Biochemist: The target is a barstar (barnase inhibitor) domain-containing protein from Flavobacteriaceae, possibly just one domain of it: MNYQGIVLFNNVDHFDKAINNYEDNDAKIIEFDIEEISNSQQLHFELKSRLYLPSYYNNTFESLLECMLEYEIDEDGLVLIFEQMDKLPFKNLYSLLDVFATVAKAKQEEGLKFVVLAQVDNAYFKLYKPLNTPDFICWNEKEKK

The starting binder is a 66-residue minibinder: KKSKKKSKKDGKSKSSKEDVEEQRKKLVKAWRAYTNADVEDYPKAFLEFEAALREYMAARREARKA

In silico complex, binder last:
Amino acid sequence: MNYQGIVLFNNVDHFDKAINNYEDNDAKIIEFDIEEISNSQQLHFELKSRLYLPSYYNNTFESLLECMLEYEIDEDGLVLIFEQMDKLPFKNLYSLLDVFATVAKAKQEEGLKFVVLAQVDNAYFKLYKPLNTPDFICWNEKEKK
Amino acid sequence: KKSKKKSKKDGKSKSSKEDVEEQRKKLVKAWRAYTNADVEDYPKAFLEFEAALREYMAARREARKA
């Protein structure tokens, strides 16, 4: 697998296999516990905590973008993992994905691997408008039957 | 030949790190404008975002050289 940006999964077995593959390739992996995230404030708490974002992070997606653009990614890459990502309120989900896709494009320009594995329960999951960087989100290849 | 009025008077952003910070702020602002844009404004907002991203990445490349 050689993804850059957001990869959507509807099938949990495909999702789990992708995670194992990245673990086997020494990528830094950060998993987010969506069951603990029921609102915007909890989402930002989990982001700050798991990514060790600096104290000036102010619980906005603008601040997340600012921090992630400067986030240090080593040569083995960074993989973020969200299970049941479509449980997030759709406005938070859109903004979060838009930040990640932007960061993925910026990091690709530096030759740095940044991947977000996102499992969704809704097989018909769709965003209400395109991301700013639409080429950095895709369905997992096996999900495109 | 400029004596001691070498910098701070004109408010110009000269260091590579200051340029990266300036371009990062511009990129974040353009990102917000796109995410808040109405459908009729998407093409213009997208082009402005793309330009801001290119300028930010260029500033980062220059900072790595320094």

Where do they meet?

Structural biologist: Two binder helices lie against a mostly helical face of the target. There, hydrophobic Phe61, Leu65, Leu69 and Val99 sit among acidic Glu62, Glu66, Glu70, Asp98 and Glu110, with Asn132 on a nearby loop. All structures and outcomes here are computed rather than measured, so they are plausible but unconfirmed.

Biochemist: The binder's Trp31, in helix 1, rests against the target's Phe61, Glu62, Leu65, Asp98 and Val99. Going by predicted binding, is p.Trp31Arg one to keep or toss?

Structural biologist: Toss; predicted binding worsens sharply, and the model cannot place the binder reliably. Despite the acids nearby, a flexible, charged side chain is probably a poor replacement for a broad ring on hydrophobic surface.

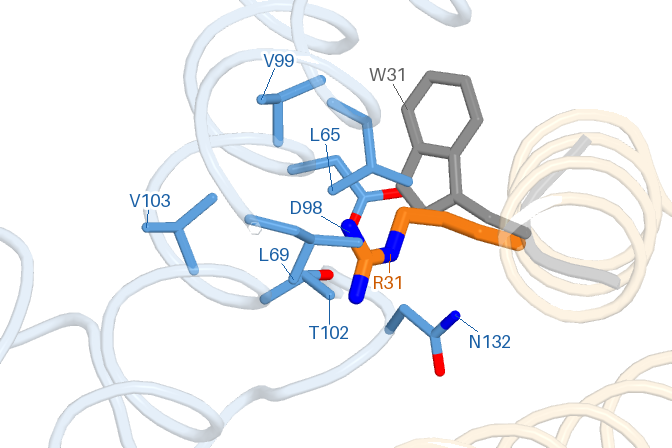
The p.Trp31Arg variant laid onto the earlier pose near Leu65, Asp98 and Val99, with the old side chain gray, the new one orange and target residues blue. These views use one predicted model apiece and draw its polar contacts as dashes; a bond that most other predictions lack is treated as absent in the text.

Biochemist: Tyr56, in binder helix 2, leans on the target's Leu69 and hydrogen-bonds to its backbone and to Glu70. Would you expect p.Tyr56His to help engagement?

Structural biologist: No, it should hinder engagement, and no dependable pose emerges. Histidine is shorter and may be unable to cover Leu69 while reaching those hydrogen-bond partners.

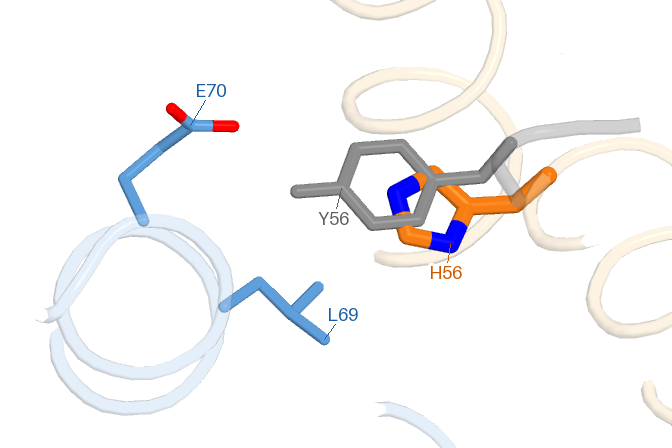
The p.Tyr56His substitution beside the target's Leu69 and Glu70.

Biochemist: Thr35, in binder helix 1, has a backbone hydrogen bond to the target's Lys129. If p.Thr35Met were made, would binding suffer?

Structural biologist: No, predicted binding actually improves. Met35 lies against the target's Tyr94, Ser95 and Asp98, and that added surface probably outweighs the lost hydrogen bond. This design becomes the current lead.

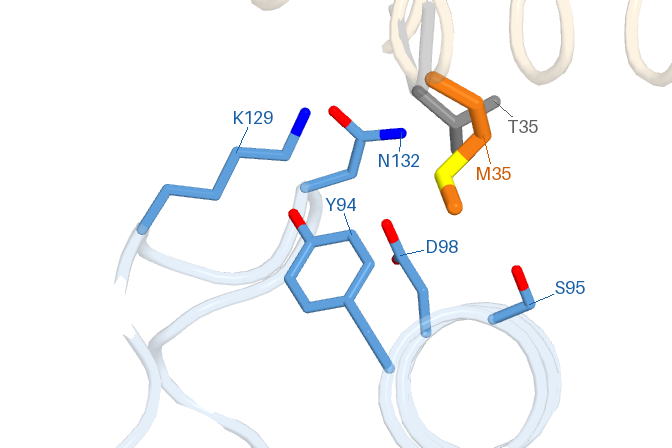
The p.Thr35Met substitution with the target's Tyr94, Ser95, Asp98 and Lys129.

Biochemist: Glu50, in binder helix 2, forms a salt bridge with the target's Lys105. Does p.Glu50Tyr improve affinity over the current lead?

Structural biologist: No, predicted affinity is about steady. Tyr50 hydrogen-bonds to the backbone of the target's Asn132, perhaps an even trade for the salt bridge. Glu50 stays.

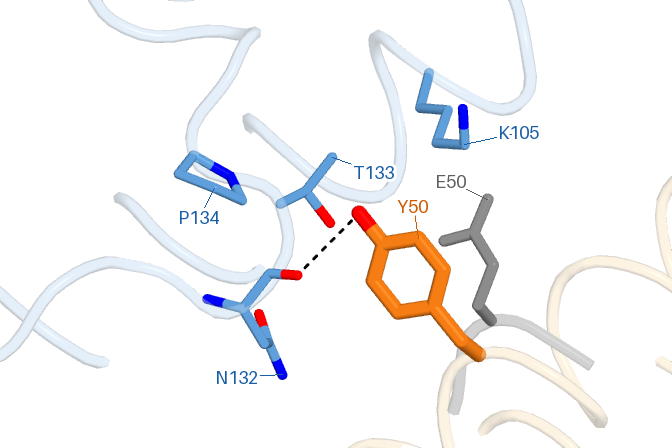
The p.Glu50Tyr substitution near the target's Lys105 and Asn132.

Biochemist: Leu27, in binder helix 1, sits against the target's Leu69. Suppose p.Leu27Ile were introduced. What would happen to binding?

Structural biologist: It would probably weaken. Ile27 only grazes Leu69. Binder Tyr34 gains a hydrogen bond to Asn132 and Met57 a contact with Lys105, but these apparently fail to compensate. Isoleucine branches closer to the backbone, so shape seems to matter as well as hydrophobicity.

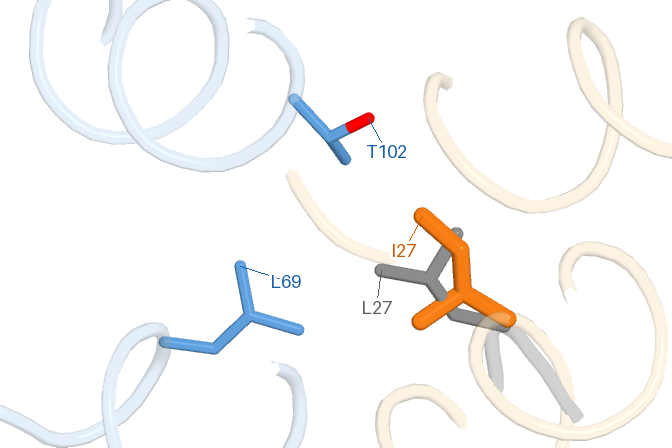
The p.Leu27Ile substitution with the target's Leu69 and Thr102.

Biochemist: Next door, the binder's Val28 nestles against the target's Glu62, Leu65 and Glu66. Keep or toss p.Val28Arg?

Structural biologist: Toss; computed binding is much worse, with no trustworthy pose. The two glutamates could attract arginine, but it is probably too large and polar for this close fit over Leu65.

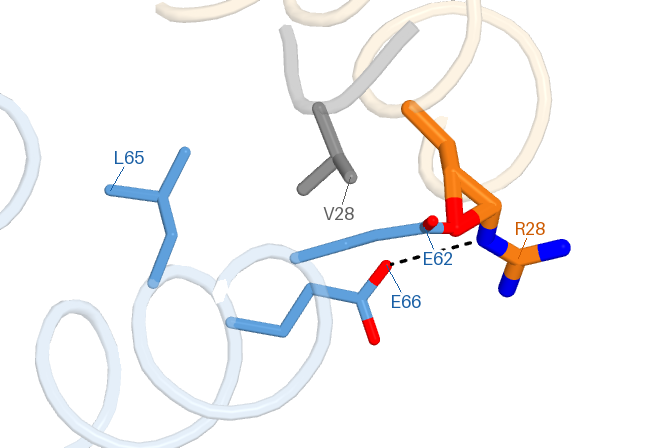
The p.Val28Arg substitution among the target's Glu62, Leu65 and Glu66.

Biochemist: Lys1, at the binder's nonhelical N-terminus, has no lasting contact with the target. Would you expect p.Lys1Ser to help?

Structural biologist: Yes, it should help, and this design becomes the current lead. Ser1 makes no stable contact either, so the interface doesn't explain the gain.

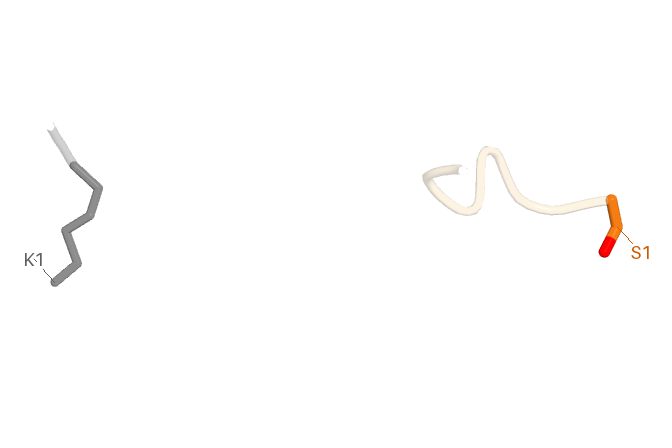
The p.Lys1Ser substitution, with the old binder laid onto the new pose and no target residue close enough to draw.

Biochemist: Tyr34, in binder helix 1, rests on the target's Asn132. Would binding suffer with p.Tyr34Met?

Structural biologist: No, predicted binding improves greatly, making this the current lead. Met34 still touches Asn132, while binder Tyr42 gains a hydrogen bond to that residue and Phe49 loses contact with it. The slimmer, flexible methionine may let the target's loop settle better against its neighbors.

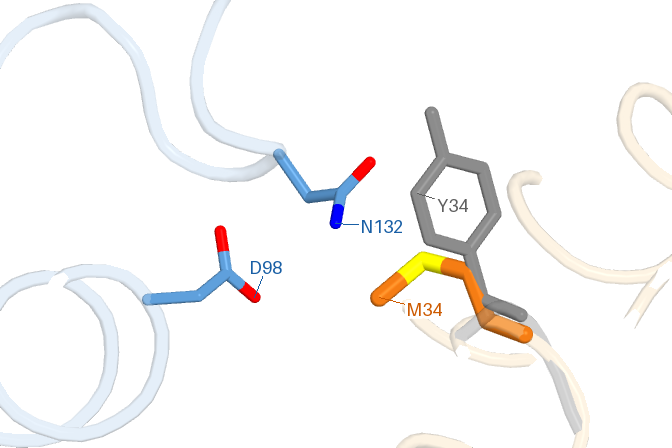
The p.Tyr34Met substitution near the target's Asp98 and Asn132.

Biochemist: In the current lead, Trp31 covers the target's Phe61, Glu62, Leu65 and Val99 and hydrogen-bonds to Asp98. Can you tell me whether p.Trp31Met improves affinity?

Structural biologist: No, predicted affinity drops steeply. Met31 touches Leu65, Asp98 and Val99, but gives up Phe61, Glu62 and the hydrogen bond. Binder Met35 picks up Phe61 while leaving Tyr94 and Asp98, Val28 loses Leu65, and Leu53 gains Thr102. Hydrophobicity alone seems insufficient without the ring's breadth and its NH donor.

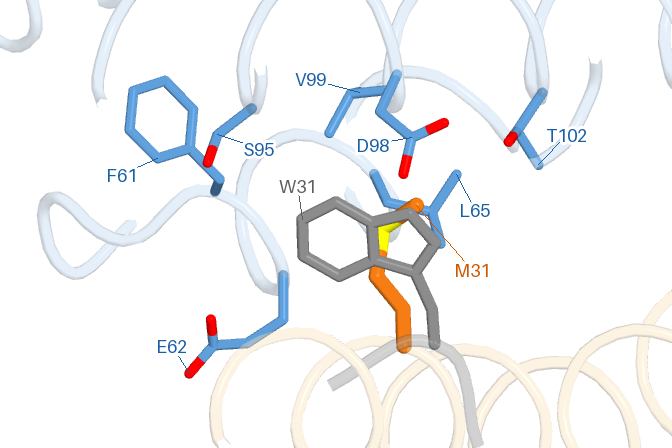
The p.Trp31Met substitution with the target's Phe61, Glu62, Leu65, Asp98 and Val99.

Biochemist: Arg60, in binder helix 2, lies against the target's Glu110 and forms a salt bridge with it, but is also near the positive Lys107. What would p.Arg60Thr do to binding?

Structural biologist: Probably very little. Thr60 still touches Glu110, though the salt bridges to it from both binder positions 60 and 64 disappear. Relief of the repulsion from Lys107 may offset that. The current lead stands.

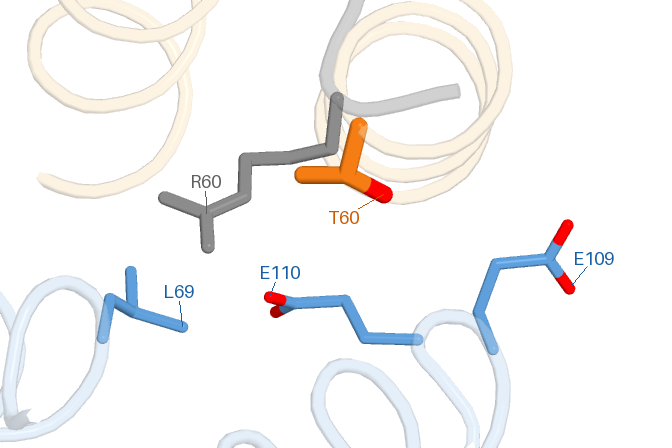
The p.Arg60Thr substitution near the target's Glu109 and Glu110.

Biochemist: And p.Arg60Ser, replacing that same partner of Glu110: keep or toss?

Structural biologist: Either, since predicted binding is essentially unaffected; Arg60 stays. Ser60 touches Glu110 and hydrogen-bonds to it, and binder Arg64 again loses its salt bridge. With two small polar residues tolerated, the charge here looks dispensable.

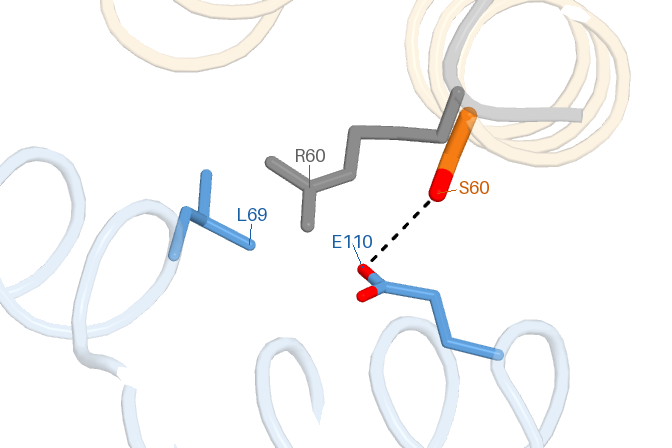
The p.Arg60Ser substitution with the target's Leu69 and Glu110.

Biochemist: Phe46, in binder helix 2, also touches the target's Asn132. Would you expect p.Phe46Trp to help engagement?

Structural biologist: No, modelled engagement seems unaffected. Trp46 keeps the contact and adds a hydrogen bond to the Asn132 backbone, while binder Met35 loses touch with Asp98. Those changes may cancel, and Phe46 is retained.

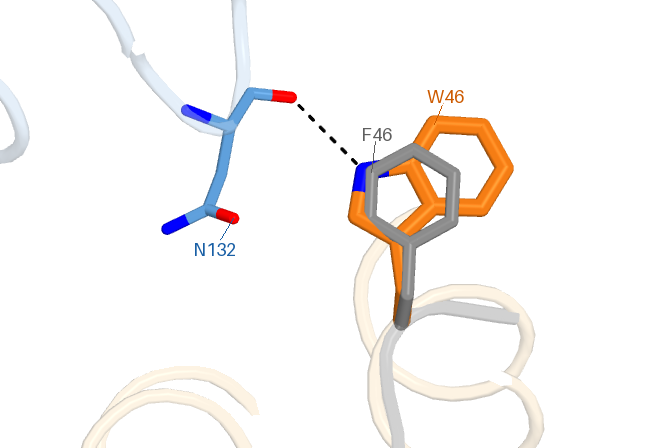
The p.Phe46Trp substitution beside the target's Asn132.

Biochemist: Back to the binder's Leu27, against the target's Leu69. If p.Leu27Lys were made, would binding suffer?

Structural biologist: Yes, predicted binding suffers badly, and the binder's placement becomes uncertain. Burying a charge against Leu69 is probably costly. Together with the isoleucine result, this suggests the spot needs both leucine's nonpolar character and its shape.

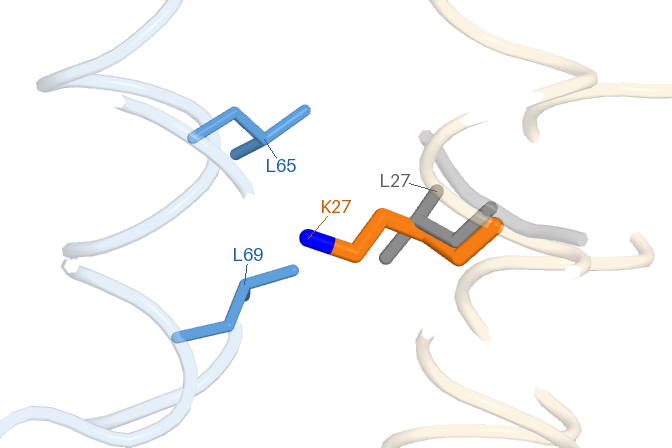
The p.Leu27Lys variant laid onto the earlier pose near the target's Leu65 and Leu69.

Biochemist: Arg24, in binder helix 1, lies across the target's Glu66, Leu69 and Glu70, with salt bridges to both glutamates. Does p.Arg24Leu raise affinity?

Structural biologist: No, computed affinity stays about level, so Arg24 remains. Leu24 touches the same three residues without the salt bridges. Binder Arg32 also loses its bridge to Glu62, while Leu53 gains contact with Thr102. Covering this surface may matter more than pairing its charges.

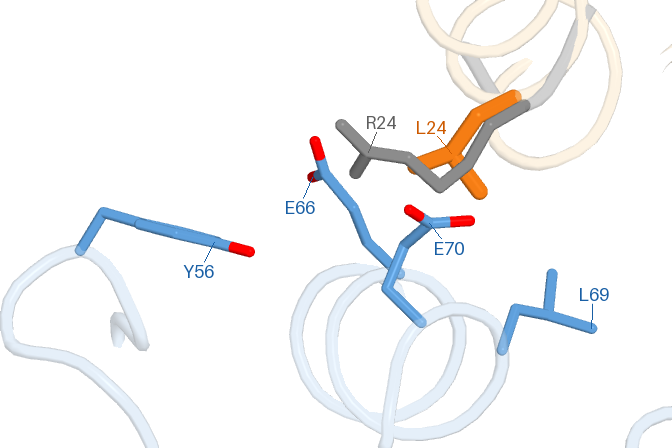
The p.Arg24Leu substitution with the target's Glu66, Leu69 and Glu70.

Biochemist: Suppose p.Trp31Ala removed the binder's ring from the target's Phe61, Glu62, Leu65, Asp98 and Val99. What would happen?

Structural biologist: Binding would probably weaken drastically, and the model finds no convincing pose. A methyl group presumably leaves that surface uncovered. Arginine, methionine and alanine all lack tryptophan's broad ring, and all fare much worse in the predictions.

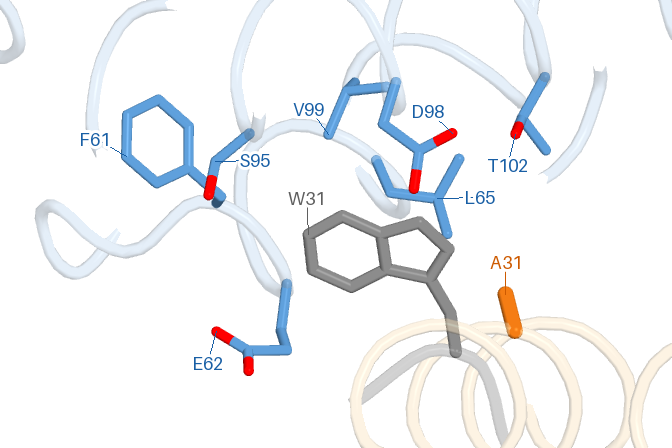
The p.Trp31Ala substitution with the target's Phe61, Leu65, Asp98 and Val99.

Biochemist: Lys25, in binder helix 1, forms a salt bridge with the target's Glu66. Keep or toss p.Lys25Arg?

Structural biologist: Either; predicted binding hardly moves, and Lys25 stays. Arg25 merely brushes Glu66, which suggests that this bridge contributes little.

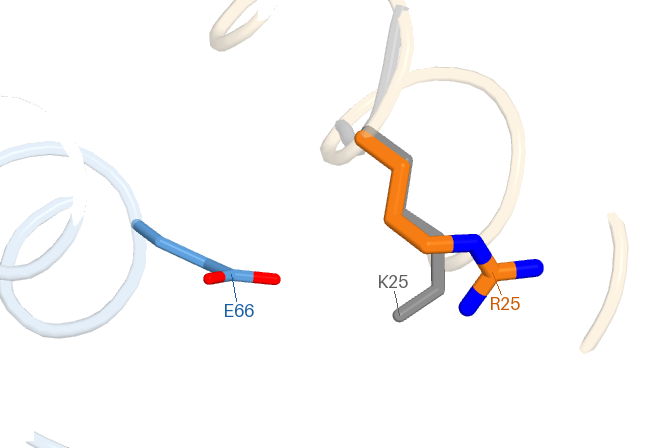
The p.Lys25Arg substitution beside the target's Glu66.

Biochemist: Which design comes out best overall?

Structural biologist: The one carrying p.Thr35Met, p.Lys1Ser and p.Tyr34Met. It is predicted to bind far better than the starting binder, with a confidently modelled interface. Its sequence is: SKSKKKSKKDGKSKSSKEDVEEQRKKLVKAWRAMMNADVEDYPKAFLEFEAALREYMAARREARKA

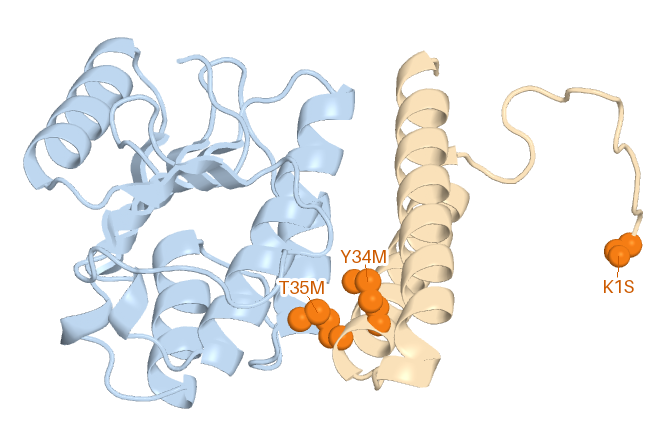
The final complex, with the target pale blue, the binder pale orange and the side chains that differ from the start as orange spheres.

Biochemist: So what does this target want from a binder?

Structural biologist: The predictions favor well-fitted nonpolar side chains over its hydrophobic patch. That means tryptophan at binder position 31, spanning Phe61, Leu65 and Val99 with a hydrogen bond to Asp98, compact valine at 28 over Leu65, and leucine at 27 against Leu69. Tyrosine at 56 adds both contact with Leu69 and a hydrogen bond to its backbone.

They also favor methionine at 35, reaching Tyr94, Ser95 and Asp98, and at 34, beside Asn132. Serine at 1 is preferred for no visible reason. Positions 24, 25, 46, 50 and 60 tolerate the replacements tried, and the salt bridges tested seem individually expendable.

The predictions argue against shrinking residues 31 or 56, moving the branch point at 27, or putting a positive charge at 27, 28 or 31, however acidic the surrounding surface looks.